# Fitting a minibinder to an IDEAL domain-containing protein

A phenylalanine on a loop of the target, an IDEAL domain-containing protein from Thermincola, offered its ring to two helices of a 69-residue minibinder. Around it lay tyrosines, isoleucines and a few charged side chains.

Target sequence: MKRTTNLNRKRDFIRWFLGKHQLKSPEAARLLRFILENDHILKKVRFVENIRYYSDAVLISSTDSNTIPYILRLENQYYFDVEEFIHCLTASPPNRLYVWLSFNKDFICSFCPHMQEKSASGSLTRRQIRNLEREITEQILLRESAEQKLLELIDKALDKGSKEEFFRLTHQLKKIQQG

Starting binder: SKLEEIKKAVKKILPENKDVMLQIAEYYLKRIKDKKEKRELVNFFMDLSITKYDLDLELFEVLEEAMEQ

Structure prediction before any mutation:
Amino acid sequence: MKRTTNLNRKRDFIRWFLGKHQLKSPEAARLLRFILENDHILKKVRFVENIRYYSDAVLISSTDSNTIPYILRLENQYYFDVEEFIHCLTASPPNRLYVWLSFNKDFICSFCPHMQEKSASGSLTRRQIRNLEREITEQILLRESAEQKLLELIDKALDKGSKEEFFRLTHQLKKIQQG
Amino acid sequence: SKLEEIKKAVKKILPENKDVMLQIAEYYLKRIKDKKEKRELVNFFMDLSITKYDLDLELFEVLEEAMEQ
Repeated sequence: MKRTTNLNRKRDFIRWFLGKHQLKSPEAARLLRFILENDHILKKVRFVENIRYYSDAVLISSTDSNTIPYILRLENQYYFDVEEFIHCLTASPPNRLYVWLSFNKDFICSFCPHMQEKSASGSLTRRQIRNLEREITEQILLRESAEQKLLELIDKALDKGSKEEFFRLTHQLKKIQQG
Repeated sequence: SKLEEIKKAVKKILPENKDVMLQIAEYYLKRIKDKKEKRELVNFFMDLSITKYDLDLELFEVLEEAMEQ
């Protein structure tokens, strides 16, 4: 009884979102309709407002939001084709799929306060990120060739912000790499 | 591996300028021929976009285009 009611509330939220909002990427609606048709996946859906730290997560954005059109992430891999994502989701369903339906929060609906849970903050290795002081170039170890020297010139063009020189050098590098 | 070297280099530089990061992403995505390695590099840049660059639309578009090719 309670599981059925909760499942129906998830359906109603998805249907409300699809009915009241237009998506920045209309193809993403296919994923939501697939979830509505598959209770074994819908059971595993948890609506959130932050998907940054979940290995299995979806962001779908309405046109009135300020987020990118979508994120389709499964086992920390990103997909840019909805049918490919659906295939992987079906073949290896996660224990939980975190879904962020992003829309303008000034728009109020009766389902929103109960369905969107606060995200648990994932851990971040900020110490590692913060400190990239050193040099990097230690080196990318592409090393040892005209390729390495061309990469250095490209890096200098990036530092100067010279887009014209960057594109020219990149074309040269591409020619060398294509044998 | 070359892919791991690229990832390490980007993490060490971690440009504050989004345009520089975008140029680096475009540069390396055109170099990687192997489909699996390209996907892994795309995943890496998506993670950076989410954690460091606040879901940058231009970076998203570059990554989406790279996966379509």

The phenylalanine was the target's Phe80. The binder's third helix lay across it and Tyr78, while the fourth covered it together with Ile68, Pro69 and Tyr70. Each mutant was made from the best design so far, called the reference, and compared with it. All structures and binding outcomes here were computed predictions, not measurements.

## Proline in place of Leu55, tyrosine in place of Leu63

Proline in place of Leu55, with tyrosine in place of Leu63: predicted binding deteriorated. The binder's leucines had rested against the target's Ile68 and Phe80, respectively, and the mutant could not be placed reliably. Proline may have constrained the loop, or tyrosine crowded the fourth helix, but their effects were inseparable.

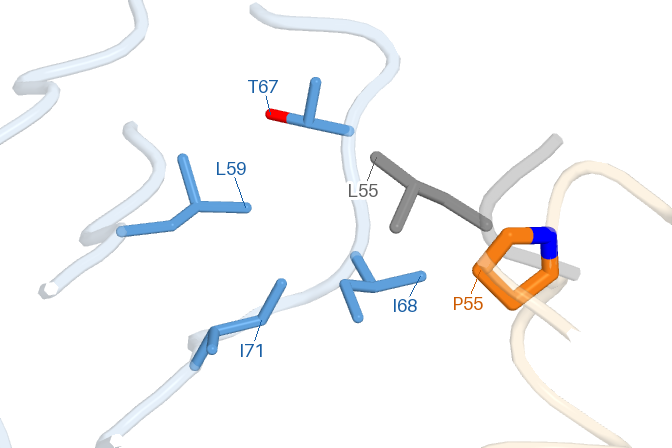
Proline in place of Leu55 near target Leu59, Ile68 and Ile71, with the old side chain gray, the new one orange and target residues blue. Throughout, dashed lines are the polar contacts of just the one model drawn; the text goes by what most predictions agree on, which may be fewer bonds.

## Serine in place of Lys12

Once serine stood in place of Lys12, the modelled interaction persisted essentially unaltered. The lysine, on the first helix, had leaned on the target's Glu135. In a shifted pose, serine only grazed Gln139, Leu142, Ala146 and Lys149, while the binder's Val20 met the target's Gln172. The starting design remained the reference.

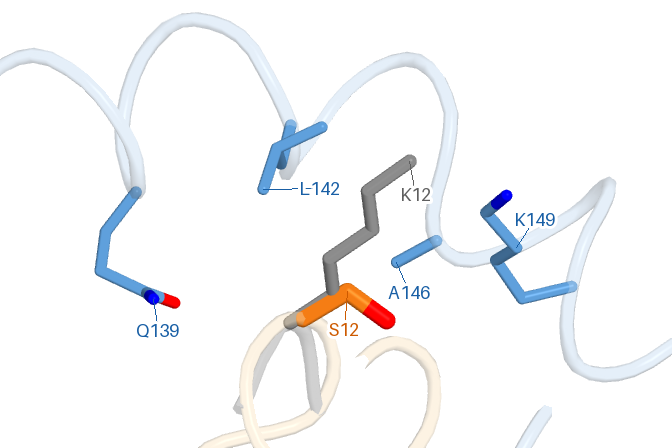
Serine in place of Lys12, with target Gln139, Leu142, Ala146 and Lys149.

## Leucine in place of Lys12

Leucine in place of Lys12 produced about equivalent predicted binding. The pose moved, and leucine found no lasting partner on the target. Since neither a small polar residue nor a hydrophobic one mattered here, the lysine's contact with Glu135 was probably incidental.

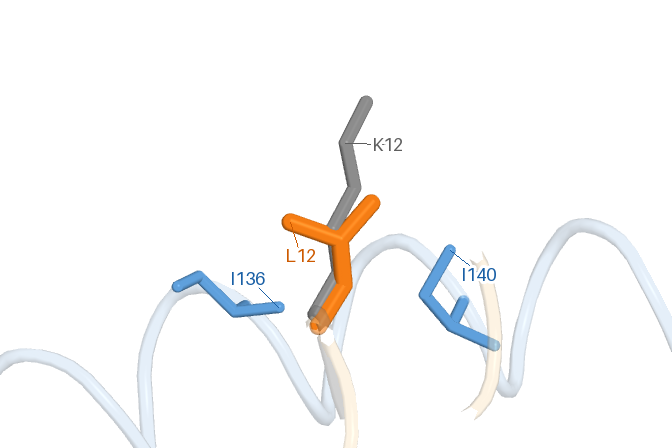
Leucine in place of Lys12, with target Ile136 and Ile140.

## Tyrosine in place of Phe60

Tyrosine in place of Phe60: computed binding deteriorated sharply. From the fourth helix, the phenylalanine had fitted against the target's Ile68, Pro69, Tyr70 and Phe80, whereas the mutant had no dependable pose. Only a hydroxyl had been added, which suggested that this largely nonpolar patch lacked room or a hydrogen-bonding partner at the tip of the ring.

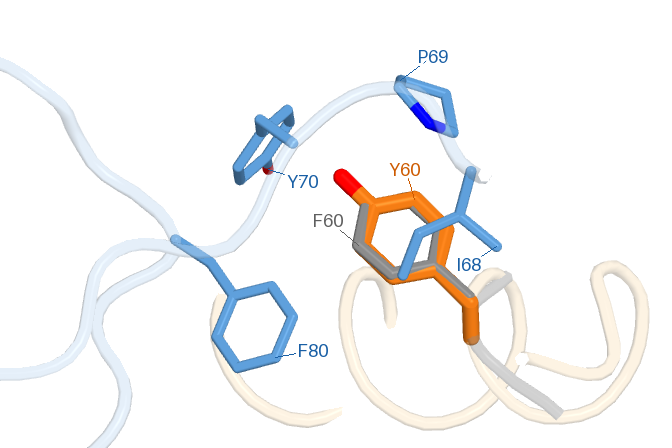
Tyrosine in place of Phe60, with target Ile68, Pro69, Tyr70 and Phe80.

## Tyrosine in place of Leu55

With tyrosine in place of Leu55, the predicted interaction strengthened. From the loop between the third and fourth helices, leucine had reached only the target's Ile68. Tyrosine added Ile71 and Trp100 and formed hydrogen bonds to Asn50 and the backbone of Arg52. The ring apparently filled a hydrophobic pocket whose edge could accept a polar group. Although the binder shifted and its Leu63 left Phe80, this mutant became the reference.

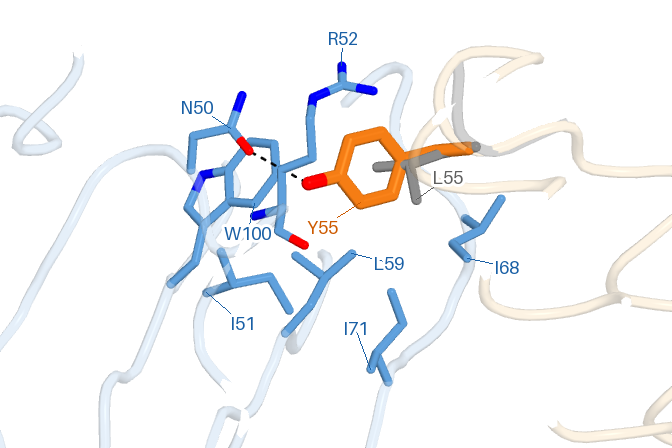
Tyrosine in place of Leu55, with target Asn50, Arg52, Ile68, Ile71 and Trp100.

## Leucine in place of Pro15, isoleucine in place of Arg39

Leucine in place of Pro15 and isoleucine in place of Arg39 produced looser predicted binding. Position 15, in a loop, went from no stable contact to brushing the target's Glu133 as the pose changed. Arg39, on the third helix, had lightly touched Gln77, Tyr78, Tyr79 and Glu84, of which isoleucine kept only Gln77. Losing a positive charge near Glu84 may have hurt, as may losing proline's rigidity.

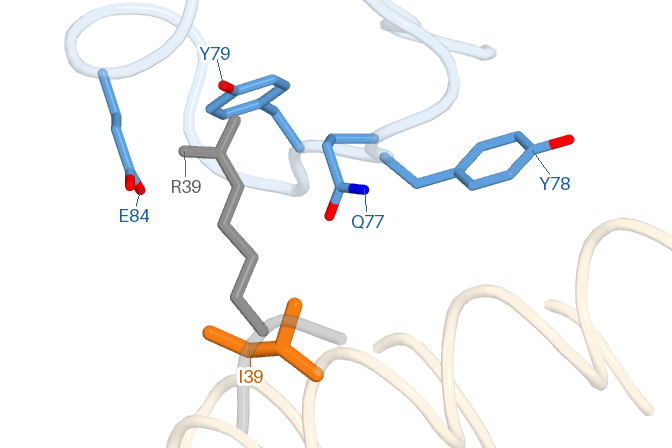
Isoleucine in place of Arg39, with target Gln77, Tyr78, Tyr79 and Glu84.

## Tryptophan in place of Phe60, lysine in place of Glu64

Tryptophan in place of Phe60, with lysine in place of Glu64: predicted binding improved. Tryptophan kept the phenylalanine's partners and added a hydrogen bond to the backbone of the target's Tyr70. Lysine gave up the glutamate's hydrogen bond to Tyr70 but still lay against it and Phe80. The pose adjusted, bringing the binder's Met46 onto the target's Ile71.

The indole NH may have supplied a donor where tyrosine's hydroxyl could not, though neither edit was tested alone. Both were carried forward.

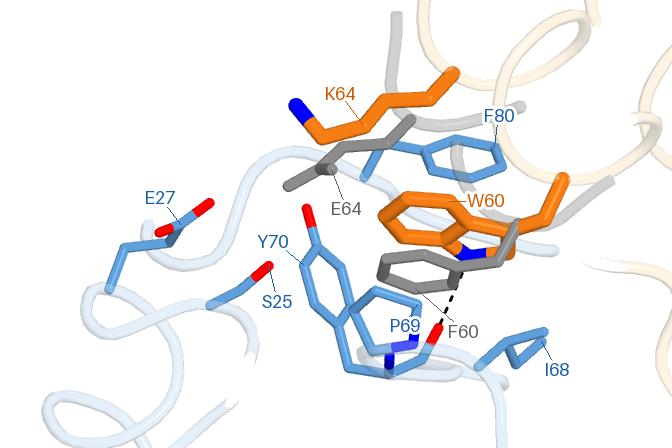
Tryptophan in place of Phe60 and lysine in place of Glu64, with target Ile68, Pro69, Tyr70 and Phe80.

## Phenylalanine in place of Tyr28, alanine in place of Lys64, aspartate in place of Met67

Once phenylalanine stood in place of Tyr28, alanine in place of Lys64 and aspartate in place of Met67, the modelled interaction weakened greatly. Position 28, previously without a steady partner, just brushed the target's Leu158. Alanine kept Phe80 but no longer reached Tyr70, and aspartate set a carboxylate against Phe80 where methionine had been. The binder's Arg39 also lost a hydrogen bond to the Tyr78 backbone. Poorer nonpolar cover around Phe80 was a plausible cause.

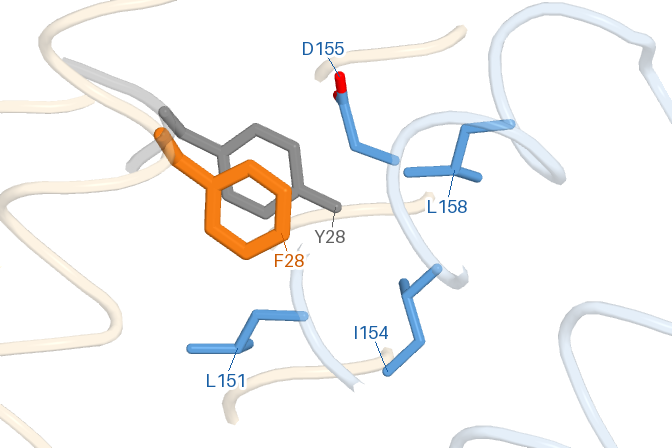
Phenylalanine in place of Tyr28, with target Leu151, Ile154, Asp155 and Leu158.

## Tryptophan in place of Lys64

Tryptophan in place of Lys64 produced looser computed binding. It stayed on the target's Phe80 but traded packing against Tyr70 for a hydrogen bond. As the binder moved, its Tyr55 gained contacts with the target's Asn50 and Ile51, while its Met46 left Ile71. The rigid ring may have disturbed a fit that flexible lysine allowed.

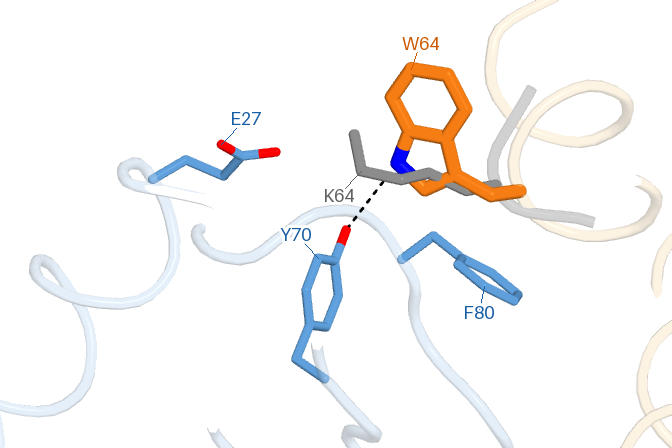
Tryptophan in place of Lys64, with target Glu27, Tyr70 and Phe80.

## Phenylalanine in place of Tyr27 and Tyr28

Phenylalanine in place of both Tyr27 and Tyr28: predicted binding held steady, and the reference was retained. The pose shifted, but neither second-helix position engaged the target consistently, with or without its hydroxyl. This suggested that the earlier triple mutant had suffered mainly at position 64 or 67.

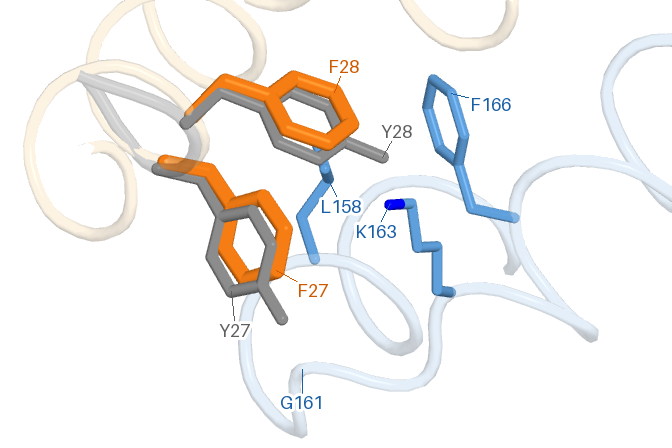
Phenylalanine in place of Tyr27 and Tyr28, with target Leu158, Gly161, Lys163 and Phe166.

## Leucine in place of Ala9

After leucine was introduced in place of Ala9, the predicted interaction remained much the same. Despite a change of pose, neither residue made a lasting contact from the first helix, so the added hydrophobic surface apparently had nothing to cover. The edit was not kept.

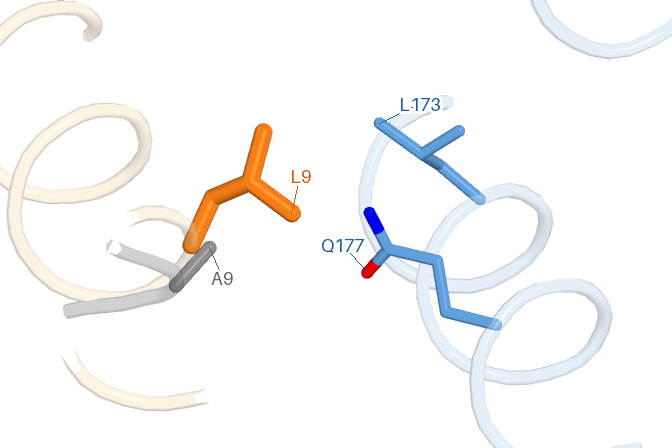
Leucine in place of Ala9, with target Leu173 and Gln177.

## Leucine in place of Ser49

Leucine in place of Ser49 produced tighter predicted binding and gave a new reference. Serine, on the third helix, had no regular partner, and leucine merely grazed the target's Ile68. In the shifted pose, the binder's Asp54 lost its salt bridge to Arg52, and Tyr55 lost its hydrogen bonds to Asn50 and Arg52. These contacts did not explain the gain, although leucine's preference for helices might have steadied the binder.

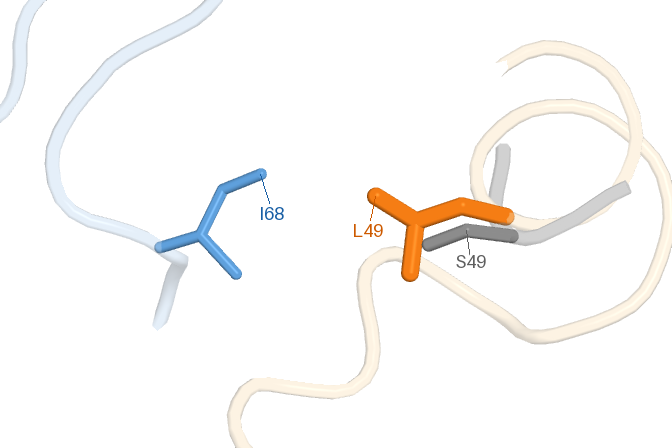
Leucine in place of Ser49, with target Ile68.

## Glutamate in place of Asn43, alanine in place of Asp47, isoleucine in place of Tyr55

Glutamate in place of Asn43, alanine in place of Asp47 and isoleucine in place of Tyr55: computed binding deteriorated steeply, and no reliable pose emerged. Asn43 had hydrogen-bonded to the target's Gln77 and Tyr78 backbone, and Asp47 also to Tyr78. Tyr55 had nestled among Ile51, Leu59, Ile68, Ile71 and Trp100. The edits removed hydrogen-bonding groups and a pocket-filling ring together, so none could be singled out.

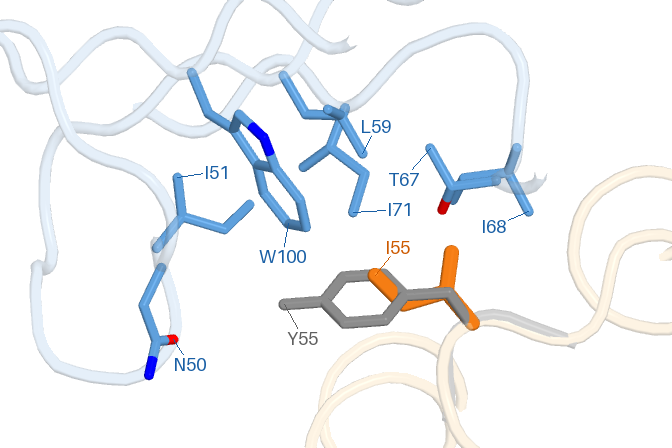
Isoleucine in place of Tyr55, with target Ile51, Leu59, Ile68, Ile71 and Trp100.

## Histidine in place of Asn17, serine in place of Asp19, arginine in place of Lys38

With histidine in place of Asn17, serine in place of Asp19 and arginine in place of Lys38, the modelled interaction strengthened. These positions, in a loop and the second and third helices, made no steady target contact before or after, and the binder's Val42 slipped off Phe80. The contacts left the improvement unexplained. All three edits entered the reference.

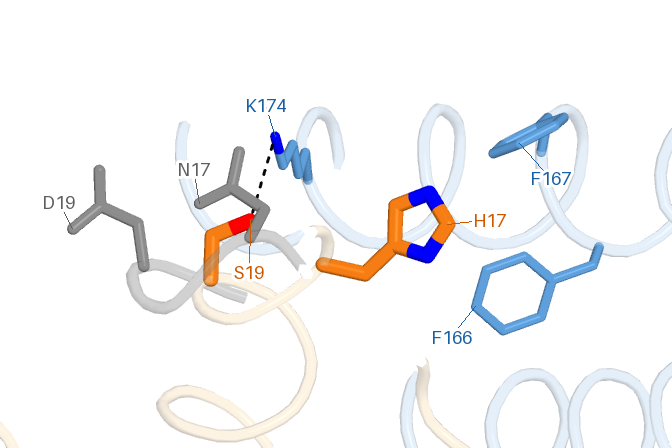
Histidine in place of Asn17 and serine in place of Asp19, with target Phe166, Phe167 and Lys174.

## Phenylalanine in place of His17, isoleucine in place of Trp60

Phenylalanine in place of His17 and isoleucine in place of Trp60 produced far looser predicted binding, without a trustworthy pose. His17 had no stable partner, making position 60 the likelier cause. Isoleucine could offer neither the broad ring that had covered the target's Ile68, Pro69, Tyr70 and Phe80 nor a donor for the Tyr70 backbone.

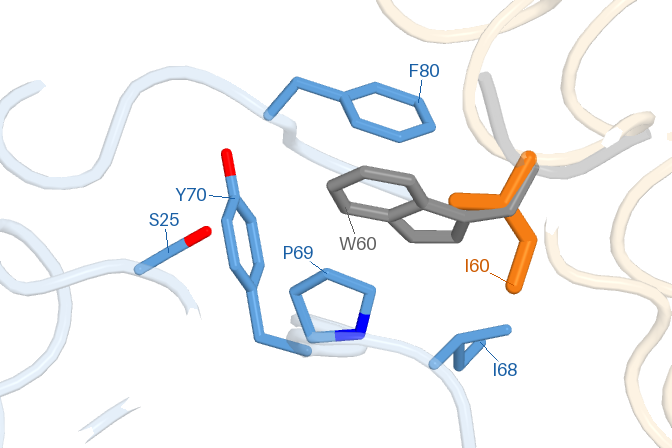
Isoleucine in place of Trp60, with target Ile68, Pro69, Tyr70 and Phe80.

## Glutamate in place of Leu57

Glutamate in place of Leu57: predicted binding deteriorated markedly. Leucine, on the fourth helix, had rested on the target's Ile68. Glutamate touched both Ile68 and Pro69, and the binder's Val42 regained Phe80, so lost contact was not the evident problem. More likely, pressing a carboxylate against nonpolar side chains stripped it of water without compensation.

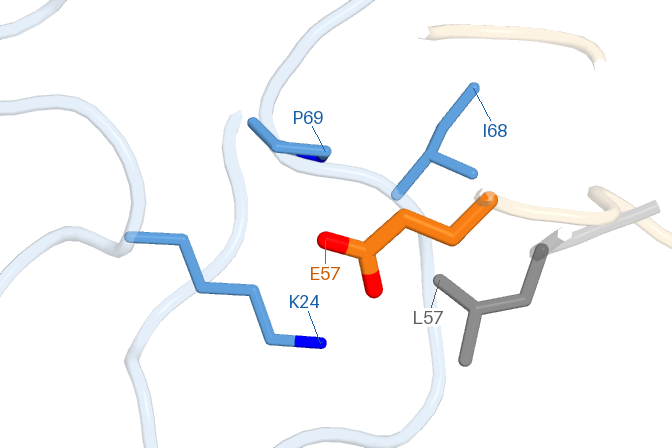
Glutamate in place of Leu57, with target Lys24, Ile68 and Pro69.

## Leucine in place of Lys12, methionine in place of Tyr55

Once leucine stood in place of Lys12 and methionine in place of Tyr55, the computed interaction weakened. Methionine kept the target's Leu59, Ile68 and Trp100 but missed Ile51 and Ile71, and the binder's Leu57 left Ile68. New contacts elsewhere did not compensate: Leu12 met the target's Phe167, His17 met Lys174, and Ser19 hydrogen-bonded to Gln177. Since leucine at 12 had been neutral in the starting design, the less fully occupied pocket was the likelier cause.

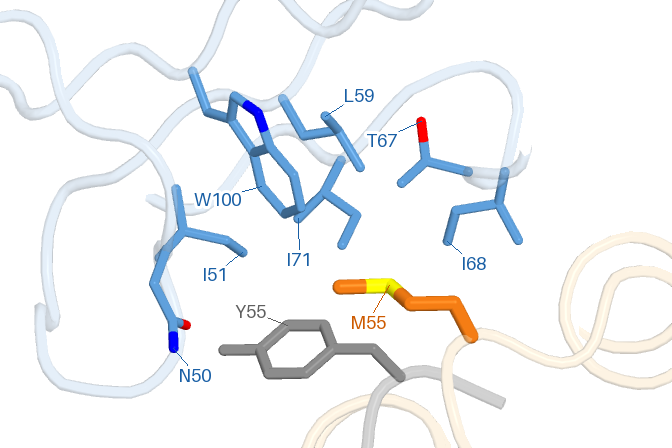
Methionine in place of Tyr55, with target Ile51, Leu59, Ile68, Ile71 and Trp100.

## The resulting design

The best design carried His17, Ser19, Arg38, Leu49, Tyr55, Trp60 and Lys64. It was predicted to bind far better than the starting binder, through a confidently modelled interface.

Final binder: SKLEEIKKAVKKILPEHKSVMLQIAEYYLKRIKDKKERRELVNFFMDLLITKYDYDLELWEVLKEAMEQ

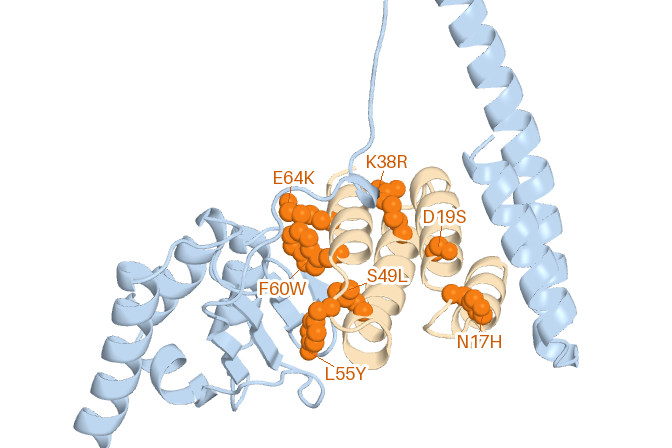
The whole final complex, with the target pale blue, the binder pale orange and side chains that differ from the start as orange spheres.

## What the target asked of a binder

The predictions favored two aromatic anchors. Tyrosine at binder position 55 occupied the pocket of the target's Ile51, Leu59, Ile68, Ile71 and Trp100, apparently mattering more for its ring than for its hydrogen bonds. Tryptophan at 60 covered Ile68, Pro69, Tyr70 and Phe80 and bonded to the Tyr70 backbone.

Around these, the favored design kept nonpolar side chains: Met46 and Ile50 on the target's Ile71 and Tyr78, Leu57 on Ile68, and Met67 on Phe80. Flexible Lys64 lay along Tyr70 and Phe80. The binder's Arg39, Asn43 and Asp47 supplied hydrogen bonds around Tyr78, with Arg39 also pairing with Glu84, though none was edited alone. Leu49 helped for unclear reasons, while edits confined to positions 9, 12, 27 and 28 made little difference.

The predictions disfavored a hydroxyl on the phenyl ring at 60, tryptophan at 64 and a carboxylate at 57. Combined edits also argued, less directly, against aspartate at 67, alanine at 64 and giving up either aromatic anchor.